The target is a bacterial anti-sigma factor antagonist, or possibly one domain of it. Its binding site is a mostly helical surface, where hydrophobic side chains lie among polar and charged ones. The binder is a helical minibinder of 72 residues.

Target sequence: MNLTARSEGTIKVISVSGFLDAGEVVRFRDEFLVETADENVILLDCSKLEYLDSSGLAALVNIYKNLTARGGKLAICGFSESILRVLKFTKLDRVFTIAEDFEEAKAKLLS

Starting binder sequence: NNEEEEKKELALEFVIRLFFKKILENPKIDYDEAERQTKKSIRKARKKYGLSKEEFEKILEAAEEFFNELRQ

The two are predicted to dock like this:
């Protein structure tokens, strides 16, 4: 798993690649926190995410909970179809702000 | 081995589903109350779904994992 960060205007963009599984969730959570500590408008770009297991999904819920508890906003884009099916089963498709691509995610964050 | 991992995956997905059903049913519910109601639903699940002792124990382990993650 690799996590990178950049700013696009008022939006902090976090890009995650590789495998987000039980072995990576501690590192993911810690790196996400470091990169977003002073930011409230976050775009999580998963377009290069190759694999997400249920432990990784629980970590996504954790960052969502903590961010929204402090008044932040999260939009996520680029999920594979297989990941989207798991989101639908878990009801997270109705909880997360999900976009197909980067530009749609930006639009949802700014609306 | 793969079967055991798949069972763990399904158990955790099931716990997440139960939890967010509580959230969606009552949008003003806080996460602590949703956790309490989810744990209550899990305790009833063994009888309701006819789960084996092993299946029920996996769901309990998955709930502990999920709620510990949320506390991080």
């Amino acid at each position: 798993m690799n996590l990178t960060a950049r700013s696009e205007g008022t939006i902090k963009v976090i890009s995650v690649s590789g495998f987000l599984d039980a072995g990576e969730v501690v590192r993911f959570r810690d790196e996400f926190l470091v990169e977003t500590a002073d930011e409230n408008v976050i775009l999580l770009d998963c377009s290069k995410l190759e694999y997400l297991d249920s432990s990784g999904l629980a970590a996504l819920v954790n960052i969502y909970k903590n961010l929204t508890a402090r008044g932040g906003k999260l939009a996520i884009c680029g999920f594979s179809e297989s990941i989207l099916r798991v989101l639908k089963f878990t009801k997270l498709d109705r909880v997360f702000t999900i976009a197909e691509d980067f530009e749609e995610a930006k639009a949802k964050l700014l609306s | 081995n793969n079967e055991e991992e798949e069972k763990k995956e399904l158990a955790l997905e099931f716990v997440i589903r139960l939890f967010f059903k509580k959230i969606l049913e009552n949008p003003k519910i806080d996460y602590d109350e949703a956790e309490r109601q989810t744990k209550k639903s899990i305790r009833k699940a063994r009888k309701k779904y006819g789960l084996s002792k092993e299946e029920f124990e996996k769901i309990l382990e998955a709930a502990e994992e999920f709620f510990n993650e949320l506390r991080q």

Every structure and every effect on binding described here comes from computation, and none has been measured. Each candidate is made from the best design so far and compared with it. Changes are always to the binder, and they are carried forward only where stated.

What does Y31->L do? In the binder's second helix, Y31 rests against the target's K65. The change brings a large predicted loss, and the model cannot place the binder with confidence. An aromatic ring may support the lysine's long side chain, or the binder's own fold, in a way leucine cannot.

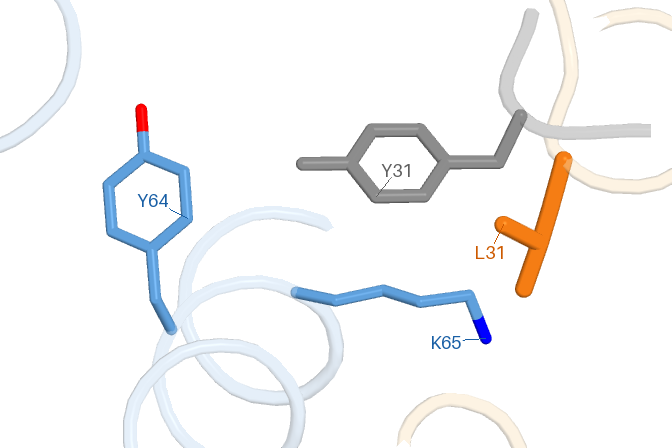
Y31->L is overlaid on the earlier pose near target Y64 and K65, with the old side chain gray, the new one orange and target residues blue. Dashes in these pictures mark polar contacts in a single prediction; the text goes by what most predictions agree on, which may be fewer bonds.

How does I16->S fare? I16, in the first helix, packs against the target's L57, T90 and L92. Predicted binding is sharply reduced, and no reliable pose emerges. A small polar serine probably leaves this largely hydrophobic patch unfilled.

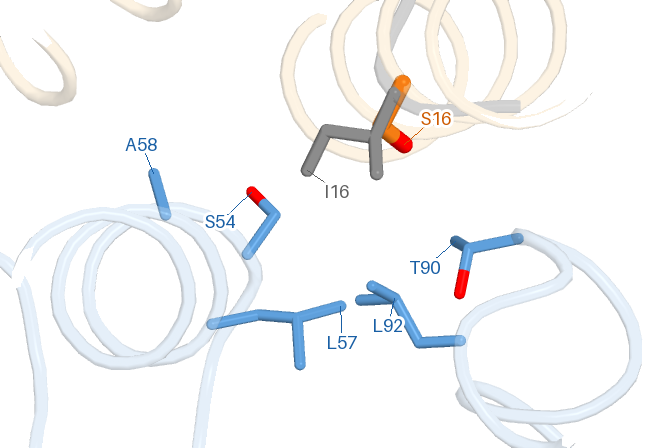
I16->S is overlaid on the earlier pose beside target L57, T90 and L92.

What about R17->K, one position along? R17 hydrogen-bonds to the backbone of target F89 and lies against F89, T90 and the similarly charged K91. By the model, this candidate is far less likely to bind, and its placement is uncertain. Lysine keeps the positive charge, so arginine's reach or hydrogen-bonding geometry may be what matters.

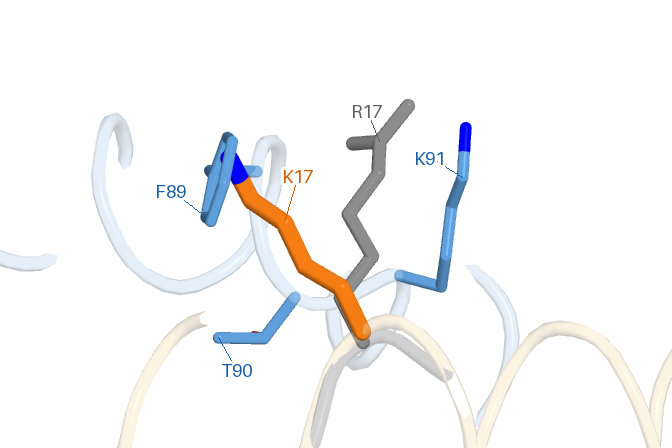
R17->K is overlaid on the earlier pose near target F89, T90 and K91.

What happens with E69->N in the third helix? E69 forms a salt bridge with target R29, packs against A58, A59 and N62, and has a backbone hydrogen bond to N62. The result is a large predicted loss, without a dependable pose. Asparagine is shorter and neutral, and either difference could cost the link to R29.

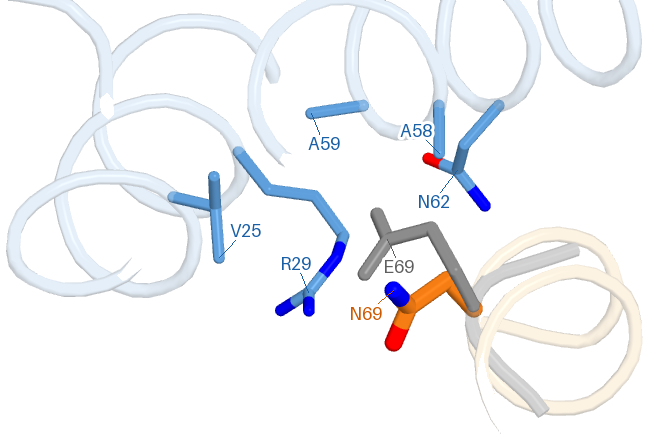
E69->N is overlaid on the earlier pose near target R29, A58, A59 and N62.

What comes of combining I16->F and E69->W? I16 sits on the target's L57, T90 and L92, while E69 pairs with R29 beside A58, A59 and N62. Predicted binding falls steeply, and the model settles on no clear arrangement. The large rings may crowd the interface, and tryptophan cannot form a salt bridge, but the two effects cannot be separated.

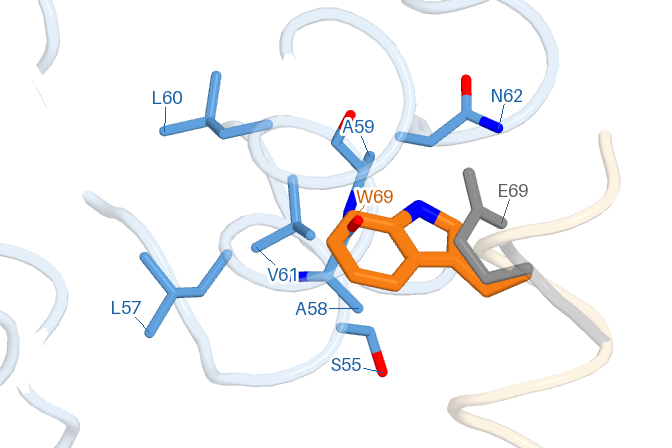
E69->W is overlaid on the earlier pose near target A58, A59 and N62.

How does E69->D compare? It replaces the same glutamate that bridges to target R29 and touches A58, A59 and N62. This too is a large predicted loss with no trustworthy pose. Aspartate keeps the charge but is one carbon shorter, which suggests that the acid needs glutamate's length to reach across.

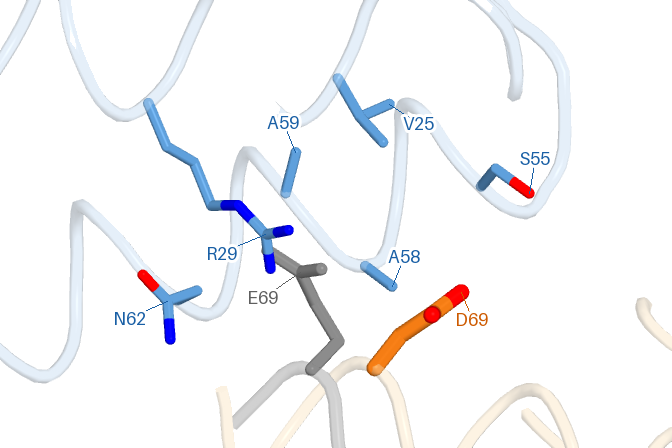
E69->D is shown with target R29, A58, A59 and N62.

What follows from L24->Q with Y31->Q? L24, in the first helix, contacts the target's K91, R94 and V95, and Y31 contacts K65. The candidate is much less likely to bind, by the model, which cannot position it reliably. Both changes trade nonpolar surface for an amide. Since leucine at 31 was enough for a similar loss, this says little about position 24.

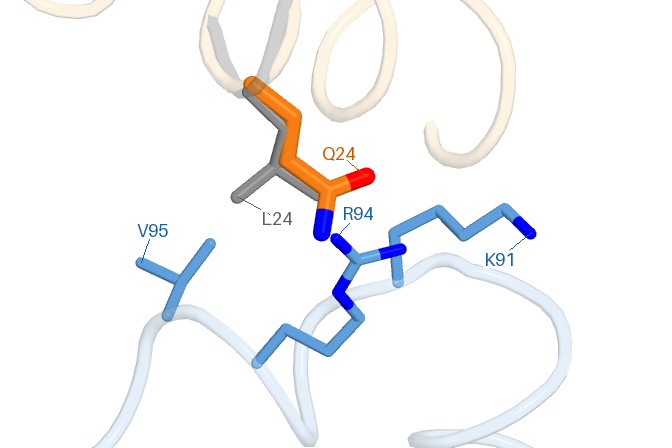
L24->Q is overlaid on the earlier pose beside target K91, R94 and V95.

What is the effect of R17->Q with F20->T? R17 lies along target F89, T90 and K91, and nearby F20 covers V61, L92 and V95. Predicted binding is greatly reduced. Q17 keeps the hydrogen bond to the F89 backbone but packs only on T90. T20 hydrogen-bonds to the T90 backbone and touches K91 and L92, leaving V61 and V95, while binder L70 gains a backbone hydrogen bond to target N62. The new bonds apparently do not repay the lost packing, though either change could be responsible.

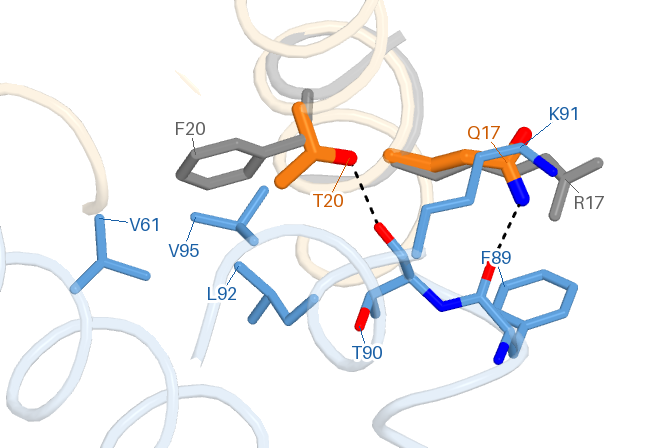
F20->T and R17->Q are shown with target V61, F89, T90, K91, L92 and V95.

What about E9->N and E13->I, early in the first helix? E9 hydrogen-bonds to target S54 and packs against S54 and the negatively charged D53, while E13 lies on V86 and F89. The pair gives a predicted gain and becomes the best design so far. N9 keeps the hydrogen bonds to S54 without the repulsion from D53. I13 touches S54 as well as V86 and F89, and binder R17 slips off K91. A hydrocarbon plausibly suits V86 and F89 better than an acid does, but this candidate cannot apportion the credit.

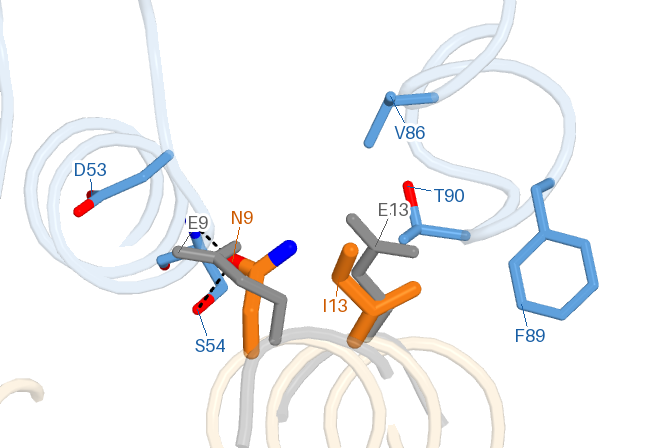
E13->I and E9->N are shown with target D53, S54, V86 and F89.

What does K21->D do? K21, also in the first helix, packs against another lysine, the target's K91. Predicted binding is improved, and the change is carried forward. D21 still touches K91 and now forms a salt bridge with it, so the gain probably comes from facing that positive charge with a negative one.

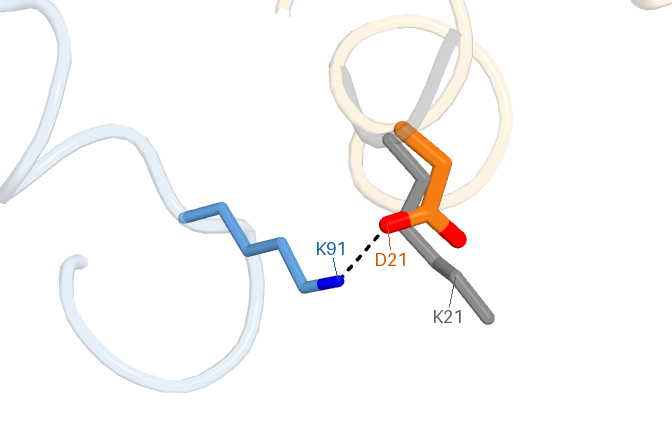
K21->D is shown with target K91.

How do F66->S and E69->D fare together? In the third helix, F66 covers target A58 and V61, and E69 bridges to R29. There is a large predicted loss, and the pose becomes uncertain. Serine removes a hydrophobic ring, but E69->D alone did similar damage earlier, so the cost at 66 is unknown.

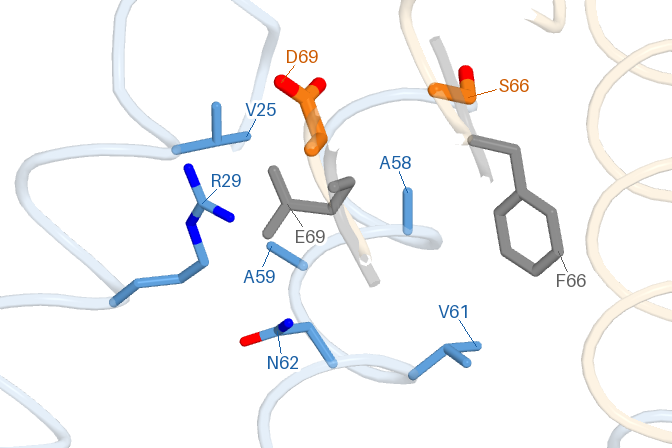
E69->D and F66->S are shown with target R29, A58, A59, V61 and N62.

What happens when I16->V accompanies Y31->L? I16 now rests on target L57 and T90, and Y31 on K65. The model finds this candidate far less likely to bind and offers no firm pose. Valine may underfill the patch, although Y31->L could account for the whole loss.

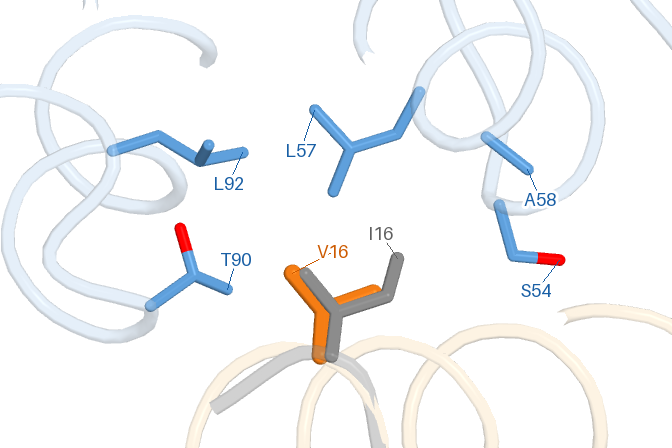
I16->V is shown with target L57, T90 and L92.

What comes of L12->G with A45->V? L12, in the first helix, presses on target S54, whereas A45, in the second, has no lasting contact with the target. Predicted binding improves, making this the best design so far. G12 only grazes S54, and V45 stays out of the interface. Binder N9 now packs on D53 and R17 returns to K91, while I13 leaves S54 and binder E65 loses a hydrogen bond to target S55. Less bulk at 12 may let the helix settle differently, but valine could also be acting within the binder.

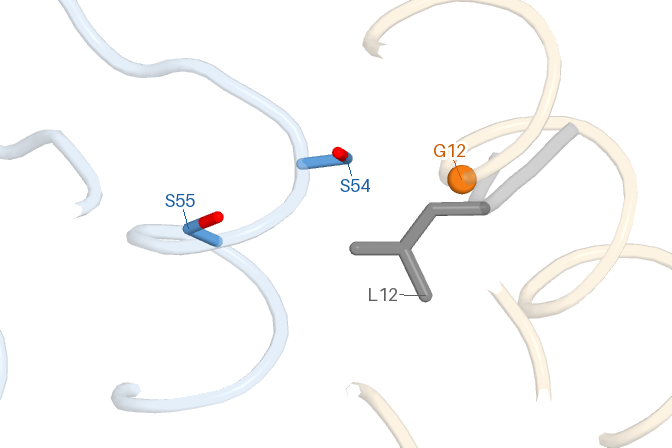
L12->G is shown with target S54 and S55.

What is the effect of I13->F and L24->F? I13 touches target V86 and F89, and L24 touches K91 and R94. Predicted binding is essentially unchanged, so neither is kept. F13 spreads onto D53, S54, L57 and T90, and F24 adds V95. Both positions seem to have room for a ring, yet the wider contact brings no net benefit.

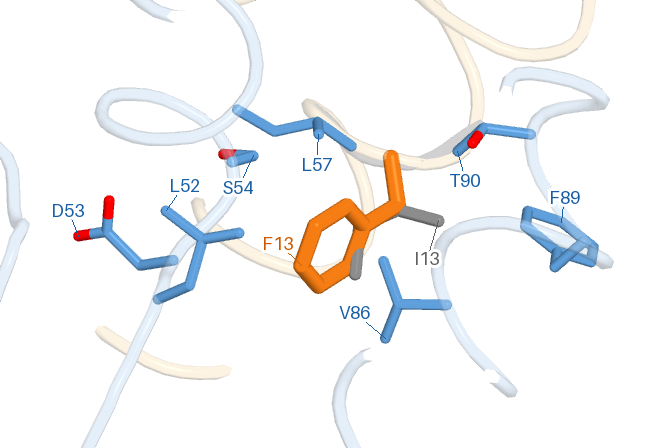
I13->F is shown with target D53, S54, L57, V86, F89 and T90.

What does N9->E, a return to the starting residue, do? N9 packs on target D53 and hydrogen-bonds to the side chain and backbone of S54. The model sees little difference in binding, and N9 stays. E9 keeps those bonds, adds packing on S54 and again brings like charge near D53, while binder R17 loses touch with K91. The repulsion appears to cost little, which points to E13->I as the likelier source of the gain that the earlier pair produced.

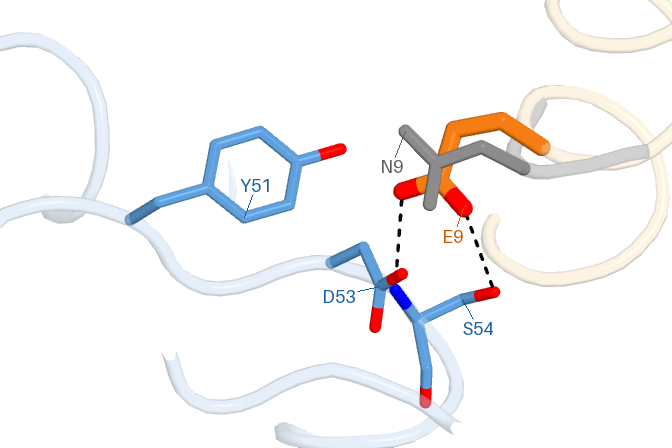
N9->E is shown with target Y51, D53 and S54.

How does G12->Y fare? G12 makes only glancing contact with target S54. The change is a predicted loss. Y12 packs against S54, S55 and A58, but binder N9 no longer packs on D53, nor R17 on K91. Those are the contacts that appeared when leucine gave way to glycine, suggesting that bulk here props the helix away from its preferred position.

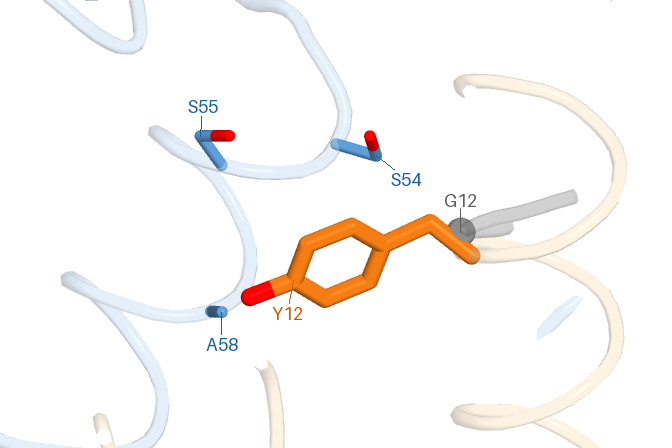
G12->Y is shown with target S54, S55 and A58.

What about I13->V with F20->L? I13 lies on target V86 and F89, and F20 on V61, L92 and V95. Predicted binding stays about level, and the changes are not adopted. V13 keeps the same partners, L20 exchanges V61 for K91, and binder I16 regains L92. Somewhat smaller side chains seem acceptable at these positions when they remain hydrophobic.

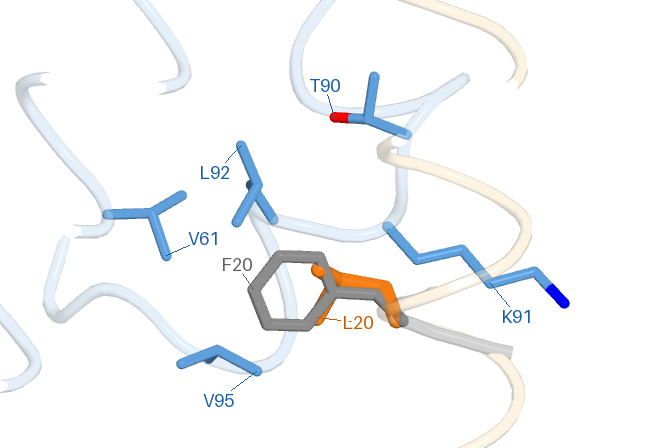
F20->L is shown with target V61, K91, L92 and V95.

What follows from Y31->N with F66->M? Y31 leans on target K65, and F66 on A58. Predicted binding drops sharply. N31 and M66 scarcely reach those partners, and binder E69 and L70 both stop packing on target N62. Losing the rings probably loosens this side of the interface, though neither change is isolated.

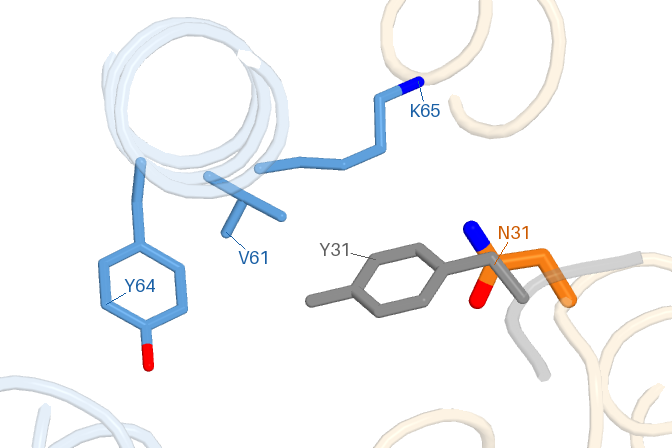
Y31->N is shown with target V61, Y64 and K65.

The best design overall carries E9->N, L12->G, E13->I, K21->D and A45->V. By the model it is far more likely to bind than the starting design, and its interface is predicted with confidence.

Final binder sequence: NNEEEEKKNLAGIFVIRLFFDKILENPKIDYDEAERQTKKSIRKVRKKYGLSKEEFEKILEAAEEFFNELRQ

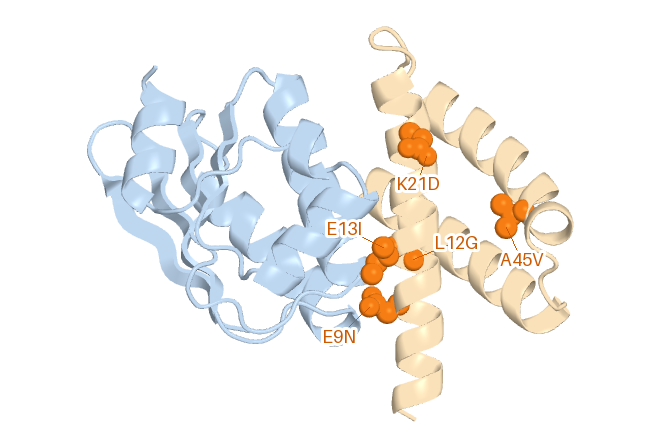
The final complex is shown with the target pale blue, the binder pale orange and the side chains that differ from the start as orange spheres.

For this target, the predictions favor a first helix with hydrophobic side chains at binder positions 13, 16 and 20, covering the target's L57, V61, V86, F89, L92 and V95. Isoleucine is the best-supported choice at 16, while 13, 20 and the nearby 24 appear to allow some variation in size. The same helix does best with a small residue at 12, arginine at 17 for the backbone of target F89, and aspartate at 21 opposite target K91. Either asparagine or glutamate at 9 can hydrogen-bond to target S54.

On the other helices, the predictions favor Y31 against target K65 and a full-length glutamate at 69 for target R29. F66 is also worth keeping, although it was never changed alone. They weigh against bulk at 12, serine at 16, and even the conservative-looking R17->K and E69->D, and they give no reward for extra contact in itself.